# Side-chain replacements in a nanobody against a bacterial RidA family protein

Target, a bacterial RidA family protein: MKIINTNQAPAAIGPYSQGIATNGLIFFSGQIALTAEGDFLDESLETQALQVFKNIDALLSEAGVCKTNIVKATVWLEDLANFVEFNELYATWLNGHKPARSCVQAKLPKGAKVEVEVIVKV

Starting nanobody (VHH), numbered sequentially along the chain: QVQLVESGGGLVQVGGSLRLSCVVSGSVENLFIMGWYRQAPGKRREMVADILYFGTTKYAGSVKGRFTISRDNAKKTSYLQMNNVKPEDTGVYYCRLRNYDEYWGQGTQVTVSS

Folding the sequences together gives this model.
């Protein structure tokens, strides 16, 4: 079991790791729109989604894997009215890659509009 | 170096039409959002229209039904078709690109004359 950690993504703000690698898989923590410096971007869905993707990119880079290694994505949206807009940003981010996905509505930490969690295959 | 270059600005009569275009040059990935903003003298820069990569659009209420934003992803270009223009549409129109960073053009003047 290997702990994944980078200062290019938000530091853990609770009792969790940014990522755990085991048995050919890496389980990354869910990402909300915190910057690497720890600032929460209390802004539009667009701004928040892009920061979330930037954080995941940093985690993938630290782990030496690519977006095409993502096998599962879990998405929580504060308001499902944002589903279509989020989907376009998400599809652009993944550039044709289509992992398994769940997307549901939930109240999120810090009042975030979106949270994304990914699992990757090494 | 990423550069955004607007064209198509100028003088247009009330009720007329004008088409603005913006070309993105340079090495840039993840063209999430392209948009048009405008600034009238003495006012803050305001959103006019945004378009996401696969075509979902947003418009300011003051231009909805009159302006149409579109994009050509292969050419890295966005277009703002301005129809039935009004005096309050006068201002400097800025192209905006958003990937993880935010980029702006230098602006193009649109002047609506009666």
């Amino acid at each position: 079991m290997k702990i994944i950690n980078t200062n290019q993504a938000p530091a853990a703000i609770g009792p969790y790791s940014q990522g755990i690698a085991t048995n050919g898989l890496i389980f990354f923590s869910g990402q909300i729109a915190l910057t690497a410096e720890g600032d929460f971007l209390d802004e539009s869905l667009e701004t928040q989604a892009l920061q979330v993707f930037k954080n995941i990119d940093a985690l993938l880079s630290e782990a030496g894997v690519c977006k095409t290694n993502i096998v599962k994505a879990t998405v929580w949206l504060e308001d499902l009215a944002n589903f279509v807009e989020f989907n376009e940003l998400y599809a652009t981010w993944l550039n044709g890659h289509k992992p398994a996905r769940s997307c549901v509505q939930a109240k999120l930490p810090k009042g975030a509009k979106v949270e994304v969690e990914v699992i990757v295959k090494v | 170096q990423v550069q955004l270059v607007e064209s198509g600005g100028g003088l247009v009569q009330v009720g007329g039409s004008l088409r603005l275009s913006c070309v993105v040059s340079g090495s840039v990935e993840n063209l999430f959002i392209m948009g048009w903003y405008r600034q009238a003298p003495g006012k803050r820069r305001e959103m006019v229209a945004d378009i996401l990569y696969f075509g979902t659009t947003k418009y300011a209420g003051s231009v909805k039904g009159r302006f149409t934003i579109s994009r050509d992803n292969a050419k890295k270009t966005s277009y703002l078709q301005m129809n039935n223009v009004k005096p309050e549409d006068t201002g400097v129109y800025y192209c905006r690109l958003r990937n993880y960073d935010e980029y702006w053009g230098q602006g193009t003047q649109v002047t609506v004359s009666s």

All structures and binding outcomes here are computed predictions, untested by experiment.

## Step 1. Phe54Ser + Tyr100Leu

In a word, the prediction for Phe54Ser + Tyr100Leu is worse, and by far. In the template (the best design so far), CDR2 residue Phe54 rests against target Ala91 and forms a backbone hydrogen bond to Glu88. Tyr100, in CDR3, lies along target Leu50, Phe53, Lys54 and Asp57, hydrogen-bonding to the last. The variant cannot be placed reliably on the target, perhaps because both rings are gone.

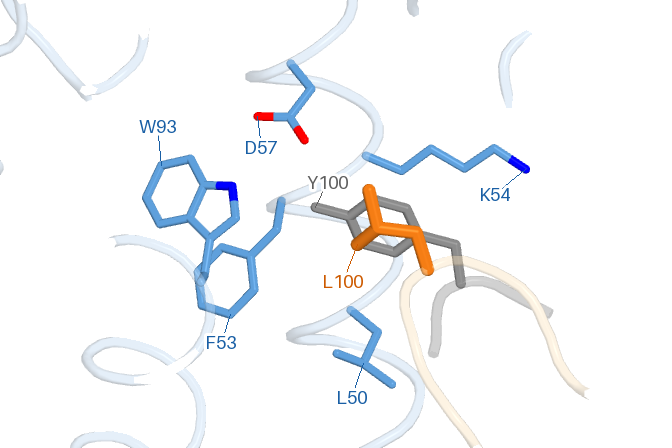
Tyr100Leu near target Leu50, Phe53, Lys54 and Asp57, with the old side chain gray, the new one orange and target residues blue. Dashes in these pictures mark polar contacts in a single prediction; the text counts only contacts that most of the models share.

## Step 2. Ile33Val + Tyr100Arg

With Ile33Val + Tyr100Arg, the nanobody is predicted to bind more loosely. In CDR1, the shorter Val33 still touches target Glu46 but no longer reaches Leu89. Arg100 could in principle pair with target Asp57, yet makes no lasting contact. The binder's Arg98 also loses its hydrogen bond to target Thr47, and its Glu102 approaches the like-charged Glu46.

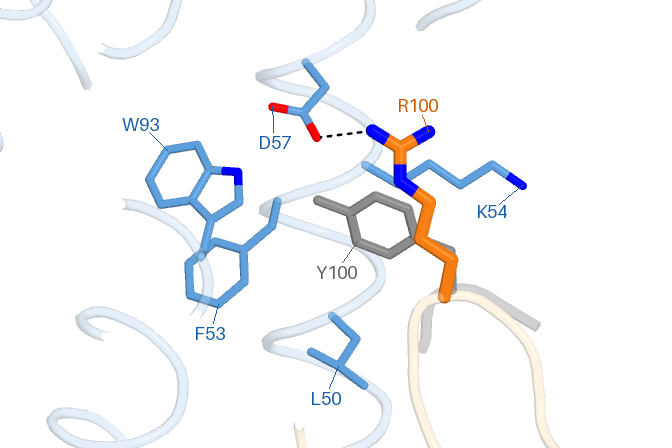
Tyr100Arg near target Leu50, Phe53, Lys54 and Asp57.

## Step 3. Phe32Pro + Tyr53Gln

Versus the template, Phe32Pro + Tyr53Gln is predicted to be about as good a binder, and it is not retained. Phe32, in CDR1, covers a largely hydrophobic patch of target Leu50, Phe53, Leu89, Thr92 and Trp93, whereas proline touches only Thr92. Gln53, in CDR2, keeps the tyrosine's contact with Thr92 and adds a hydrogen bond, while the binder's Asn30 also settles against that residue. These gains may offset the lost packing.

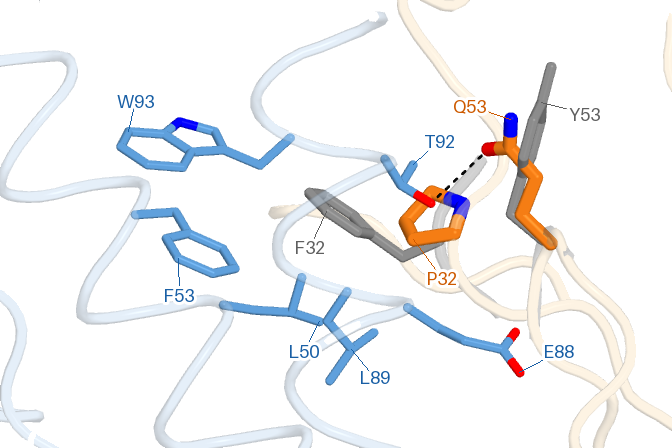
Phe32Pro + Tyr53Gln near target Leu50, Phe53, Leu89, Thr92 and Trp93.

## Step 4. Arg98Leu + Tyr100Ser

The computed verdict on Arg98Leu + Tyr100Ser is much worse. Arg98, in CDR3, lies against target Thr47 and Leu50 and hydrogen-bonds to Thr47, which a leucine side chain cannot do. Serine is too short to span the surface beneath Tyr100. No dependable binding geometry emerges, plausibly because CDR3 loses its hold on this target helix.

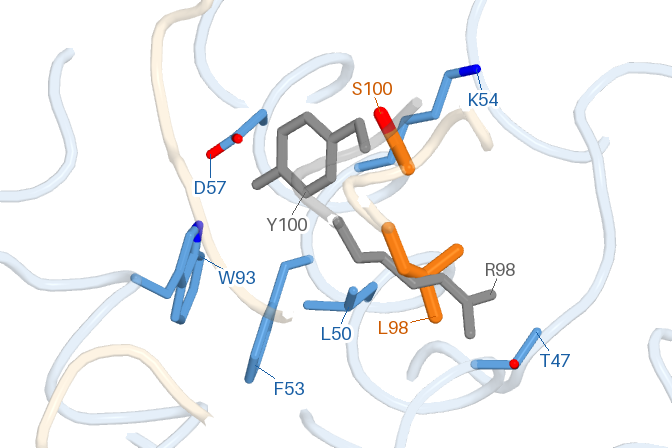
Arg98Leu + Tyr100Ser near target Thr47, Leu50, Phe53, Lys54 and Asp57.

## Step 5. Phe32Trp + Leu52Val

For Phe32Trp + Leu52Val, modelled binding is far looser than the template's. Tryptophan may be too bulky for the patch under Phe32. Valine shortens a CDR2 side chain that lies across target Glu85, Glu88 and Leu89. The modelled complex is too uncertain to test either explanation.

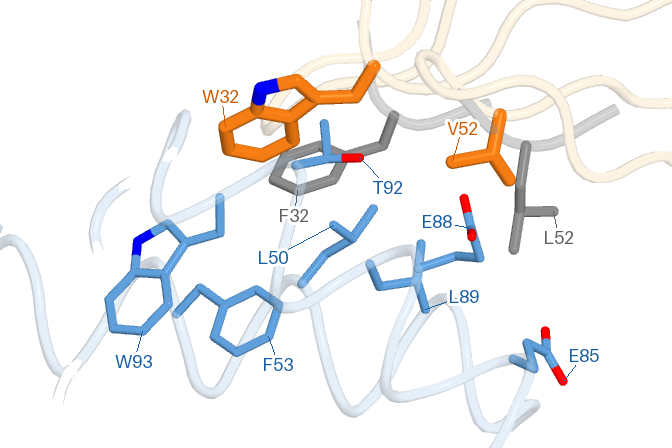
Phe32Trp + Leu52Val near target Leu50, Glu85, Glu88, Leu89 and Trp93.

## Step 6. Phe32Leu + Lys58Met

Against the template, Phe32Leu + Lys58Met is expected to be much the weaker binder, and it finds no well-defined position on the target. Leucine keeps position 32 hydrophobic, while methionine removes the salt bridge from Lys58, in CDR2, to target Glu85. Since proline is tolerated at 32 in step 3, the lost charge is a reasonable suspect, though it is not tested alone.

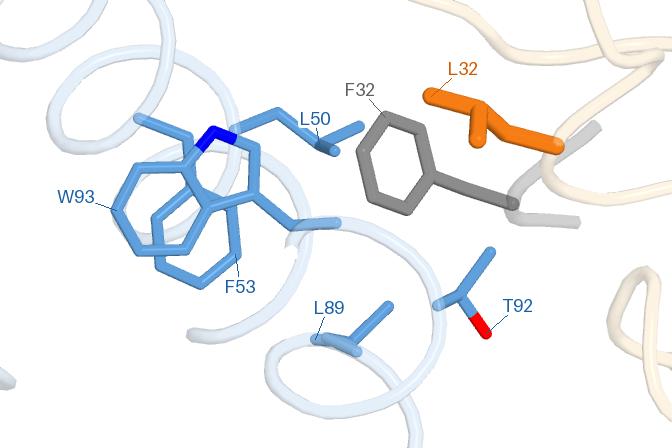
Phe32Leu near target Leu50, Phe53, Leu89, Thr92 and Trp93.

## Step 7. Leu52Phe + Phe54Leu

Summed up, the prediction for Leu52Phe + Phe54Leu is better, and this variant becomes the template. Phe52 meets the same target residues as leucine, Glu85, Glu88 and Leu89. Its broader face may cover Leu89 and the glutamates' aliphatic stems more fully. Leu54 keeps the backbone hydrogen bond to Glu88 and leans on that residue instead of Ala91. The gain comes even though the binder's Glu102 nears target Glu46 and its Arg98 releases Thr47. Arg98 now forms a salt bridge with Glu46.

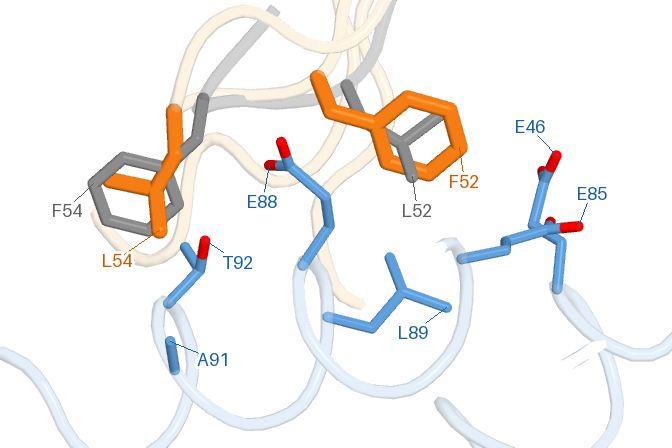
Leu52Phe + Phe54Leu near target Glu85, Glu88, Leu89 and Ala91.

## Step 8. Phe32Lys + Leu54Ile

As for Phe32Lys + Leu54Ile, the pair is predicted to loosen binding greatly, and no credible complex results. Lysine would bring a charge into the hydrophobic patch around target Leu50, Leu89 and Trp93, which is usually costly. Isoleucine branches close to the backbone and might disturb the hydrogen bond from position 54 to target Glu88.

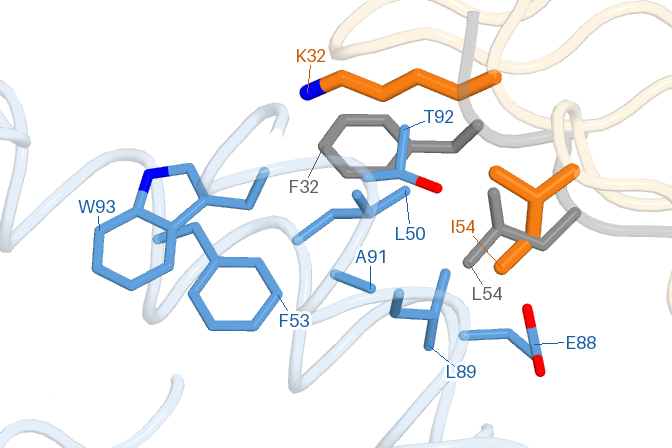
Phe32Lys + Leu54Ile near target Leu50, Glu88, Leu89 and Trp93.

## Step 9. Phe52Leu + Arg98Phe

Relative to the template, Phe52Leu + Arg98Phe is predicted to be a far weaker binder. Leu52 touches the same target residues as the ring it replaces. Phe98 lies against target Glu46, Thr47 and Leu50 but cannot form arginine's salt bridge to Glu46. The neighboring bridge from the binder's Arg96 disappears too, as does the packing of Thr56 against target Glu88. New links, from Lys58 to target Glu46 and from Asn30 to the backbone of target Thr92, apparently do not compensate.

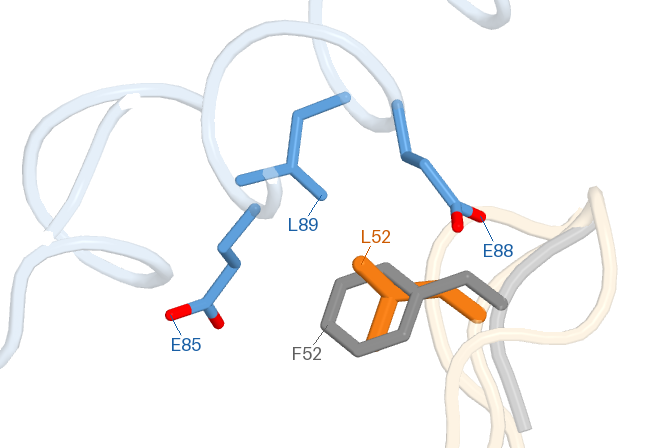
Phe52Leu near target Glu85, Glu88 and Leu89.

## Step 10. Phe32Tyr + Tyr100Leu

In short, Phe32Tyr + Tyr100Leu is computed to be much worse. Tyr32 keeps the phenylalanine's contacts except that with target Phe53. Leu100 reaches only target Leu50, giving up Phe53, Lys54 and the hydrogen bond to Asp57. The binder's Asp50 and Glu102 are no longer close to target Glu46, but that relief is not enough. Position 100 is the likelier cause, since it loses far more contact.

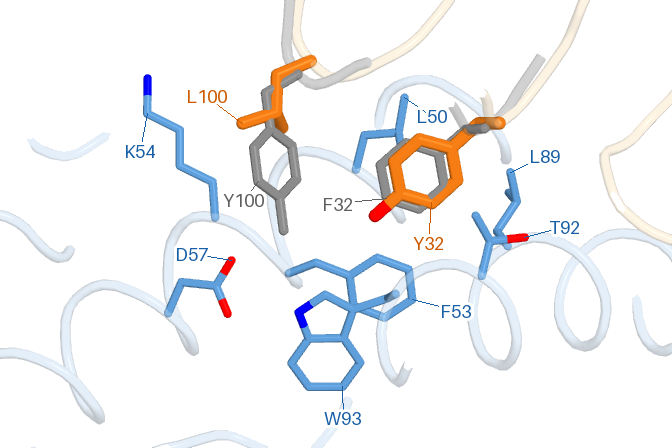
Phe32Tyr + Tyr100Leu near target Leu50, Phe53, Lys54, Asp57 and Trp93.

## Step 11. Phe52Gly + Arg98Gly

With Phe52Gly + Arg98Gly, binding is expected to be far looser. Gly52 only grazes target Glu88, and Gly98 scarcely reaches Glu46 and Leu50, so both packing and a salt bridge are lost. The binder gains hydrogen bonds from Asn30 to the backbone of target Thr92 and from the Tyr53 backbone to target Glu88. These seem a poor exchange for two large side chains.

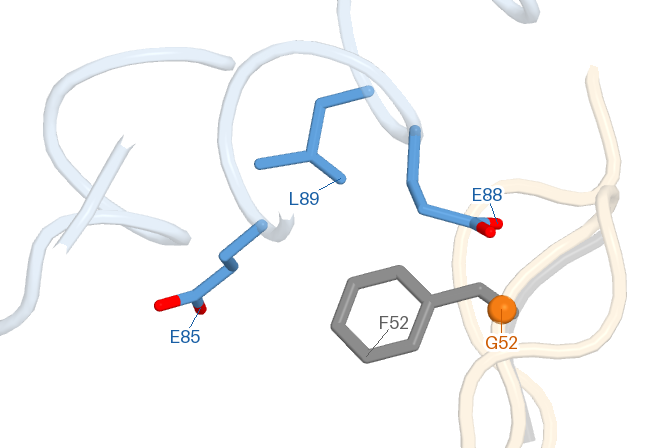
Phe52Gly near target Glu85, Glu88 and Leu89.

## Step 12. Ile33Leu + Leu54Ile

Compared with the template, Ile33Leu + Leu54Ile is predicted to be the weaker binder. Leu33 loses target Leu89 and only brushes Glu46. Ile54 shifts to target Ala91 and Thr92, giving up its backbone hydrogen bond to Glu88. The binder's Thr56 loses its own backbone bond to Glu88, while Phe52 and Lys58 both part from target Glu85. Moving two methyl branches thus appears to unsettle much of CDR2.

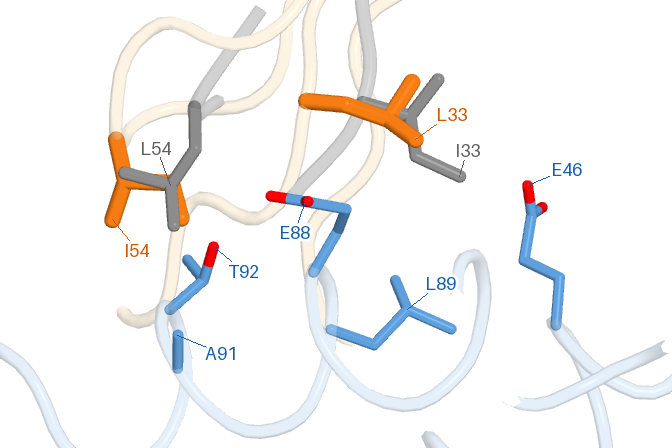
Ile33Leu + Leu54Ile near target Glu46, Glu88, Leu89, Ala91 and Thr92.

## Step 13. Phe32Tyr + Glu102Lys

In a word, the prediction for Phe32Tyr + Glu102Lys is better, and both replacements enter the template. Tyr32 sits on target Leu50, Leu89, Thr92 and Trp93, again without Phe53. In CDR3, Lys102 removes a negative charge from beside target Glu46 and makes only glancing contact with Glu43 and Thr47. Relief of repulsion is a plausible explanation, although the tyrosine may contribute. Its presence here also supports attributing the decline in step 10 to Tyr100Leu.

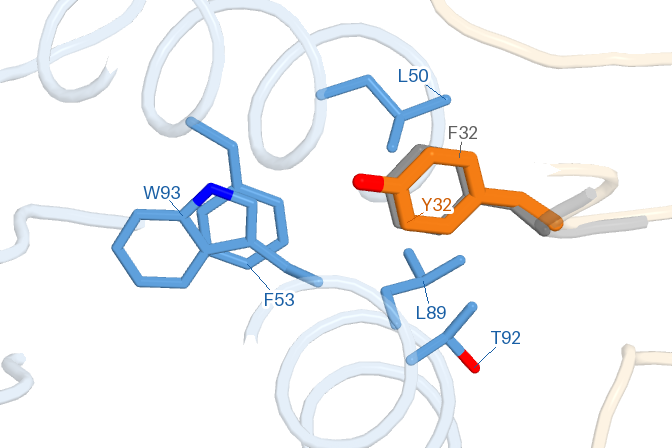
Phe32Tyr near target Leu50, Phe53, Leu89, Thr92 and Trp93.

## Step 14. Leu54Phe + Gly55Asp

For Leu54Phe + Gly55Asp, predicted binding is looser. Phe54 keeps the backbone hydrogen bond to target Glu88 and adds packing against Glu88 and Ala91. Asp55, like the glycine before it, hardly touches Glu88, so the contacts do not explain the decline. An acid near this glutamate may be unfavorable, or the CDR2 turn may need glycine's flexibility.

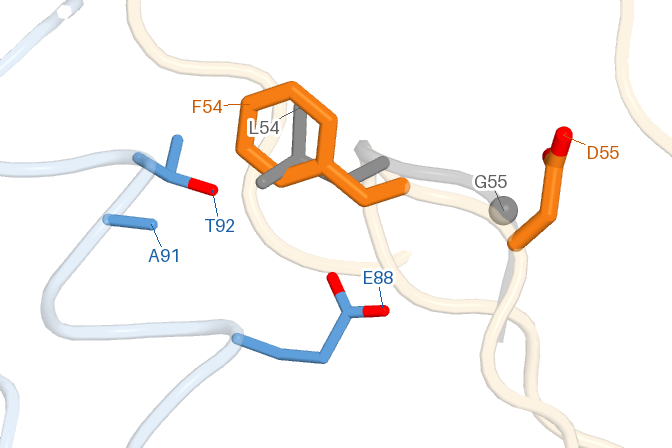
Leu54Phe + Gly55Asp near target Glu88, Ala91 and Thr92.

## Step 15. Tyr32Phe + Phe52Leu

Versus the template, Tyr32Phe + Phe52Leu is expected to be a much weaker binder. Phe32 regains target Phe53, and the Gly55 backbone hydrogen-bonds to target Glu88. Leu52 keeps target Glu85 and Glu88 but loses Leu89. These small shifts hardly account for so large a drop, but the result suggests that at least one of the two replaced residues matters.

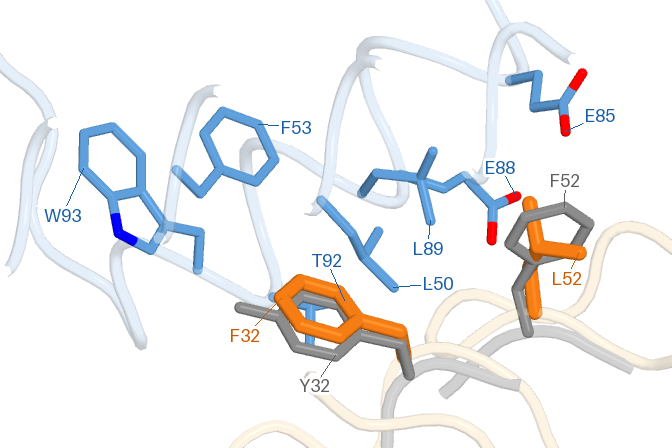
Tyr32Phe + Phe52Leu near target Phe53, Glu85, Glu88, Leu89 and Trp93.

## Step 16. Tyr53Arg + Leu54Phe

The computed verdict on Tyr53Arg + Leu54Phe is better, and the pair is carried forward. Arg53 keeps the contact with target Thr92 and reaches Asn95, in the adjoining loop, with a new hydrogen bond. Phe54 retains its backbone bond to target Glu88 and spreads over Glu88, Ala91 and Thr92. The Gly55 backbone also bonds to Glu88. Because Phe54 appears in both variants, this result points toward Asp55 as the liability in step 14.

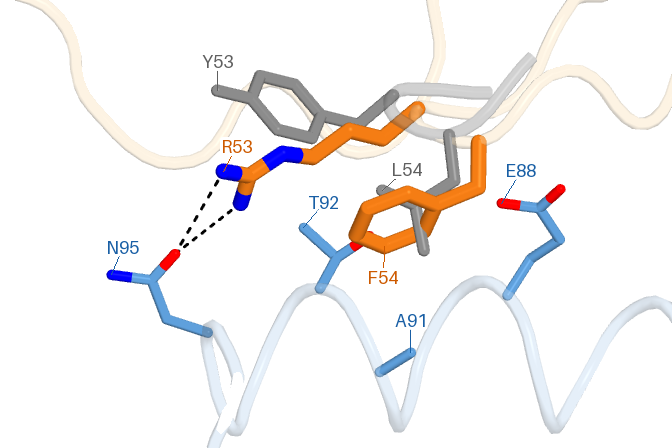
Tyr53Arg + Leu54Phe near target Glu88, Ala91, Thr92 and Asn95.

## Final design

The best design is that of step 16, predicted to bind far better than the start and with a confidently modelled interface. It carries Phe32Tyr + Leu52Phe + Tyr53Arg + Glu102Lys, with position 54 back at its original phenylalanine.

Final sequence: QVQLVESGGGLVQVGGSLRLSCVVSGSVENLYIMGWYRQAPGKRREMVADIFRFGTTKYAGSVKGRFTISRDNAKKTSYLQMNNVKPEDTGVYYCRLRNYDKYWGQGTQVTVSS

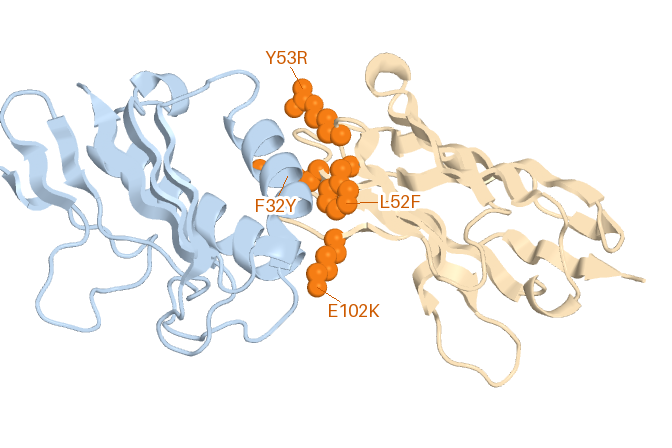
The whole final complex, with the target pale blue, the binder pale orange and side chains that differ from the start as orange spheres.

## What the predictions favor

Replacements always come in pairs, so preferences at single positions are inferred. The predictions favor a binder that covers the hydrophobic surface between two target helices and offers positive charge to the glutamates around it.

On the helix bearing target Leu50, the binder's Tyr100 supplies a ring for packing and a hydroxyl suited to Asp57. Arg96 and Arg98 pair with target Glu46, and lysine at 102 belongs to a better design than glutamate does. Every variant that replaces Arg98 or Tyr100 fares worse.

Between the helices, Tyr32 covers target Leu50, Leu89, Thr92 and Trp93, and Ile33 spans Glu46 and Leu89. Phenylalanine at 32 is workable, as is proline alongside Gln53. Tryptophan, leucine and lysine there appear only in much poorer variants.

On the other helix, the predictions favor Phe52 over smaller residues, Arg53 reaching target Asn95, and phenylalanine or leucine at 54. The backbones of the binder's residues 54 to 56 and the Thr56 hydroxyl hold target Glu88, while Lys58 pairs with Glu85. The changes to avoid are isoleucine at 54, valine or leucine at 33, loss of the salt bridges, and added acids near target Glu46 or Glu88.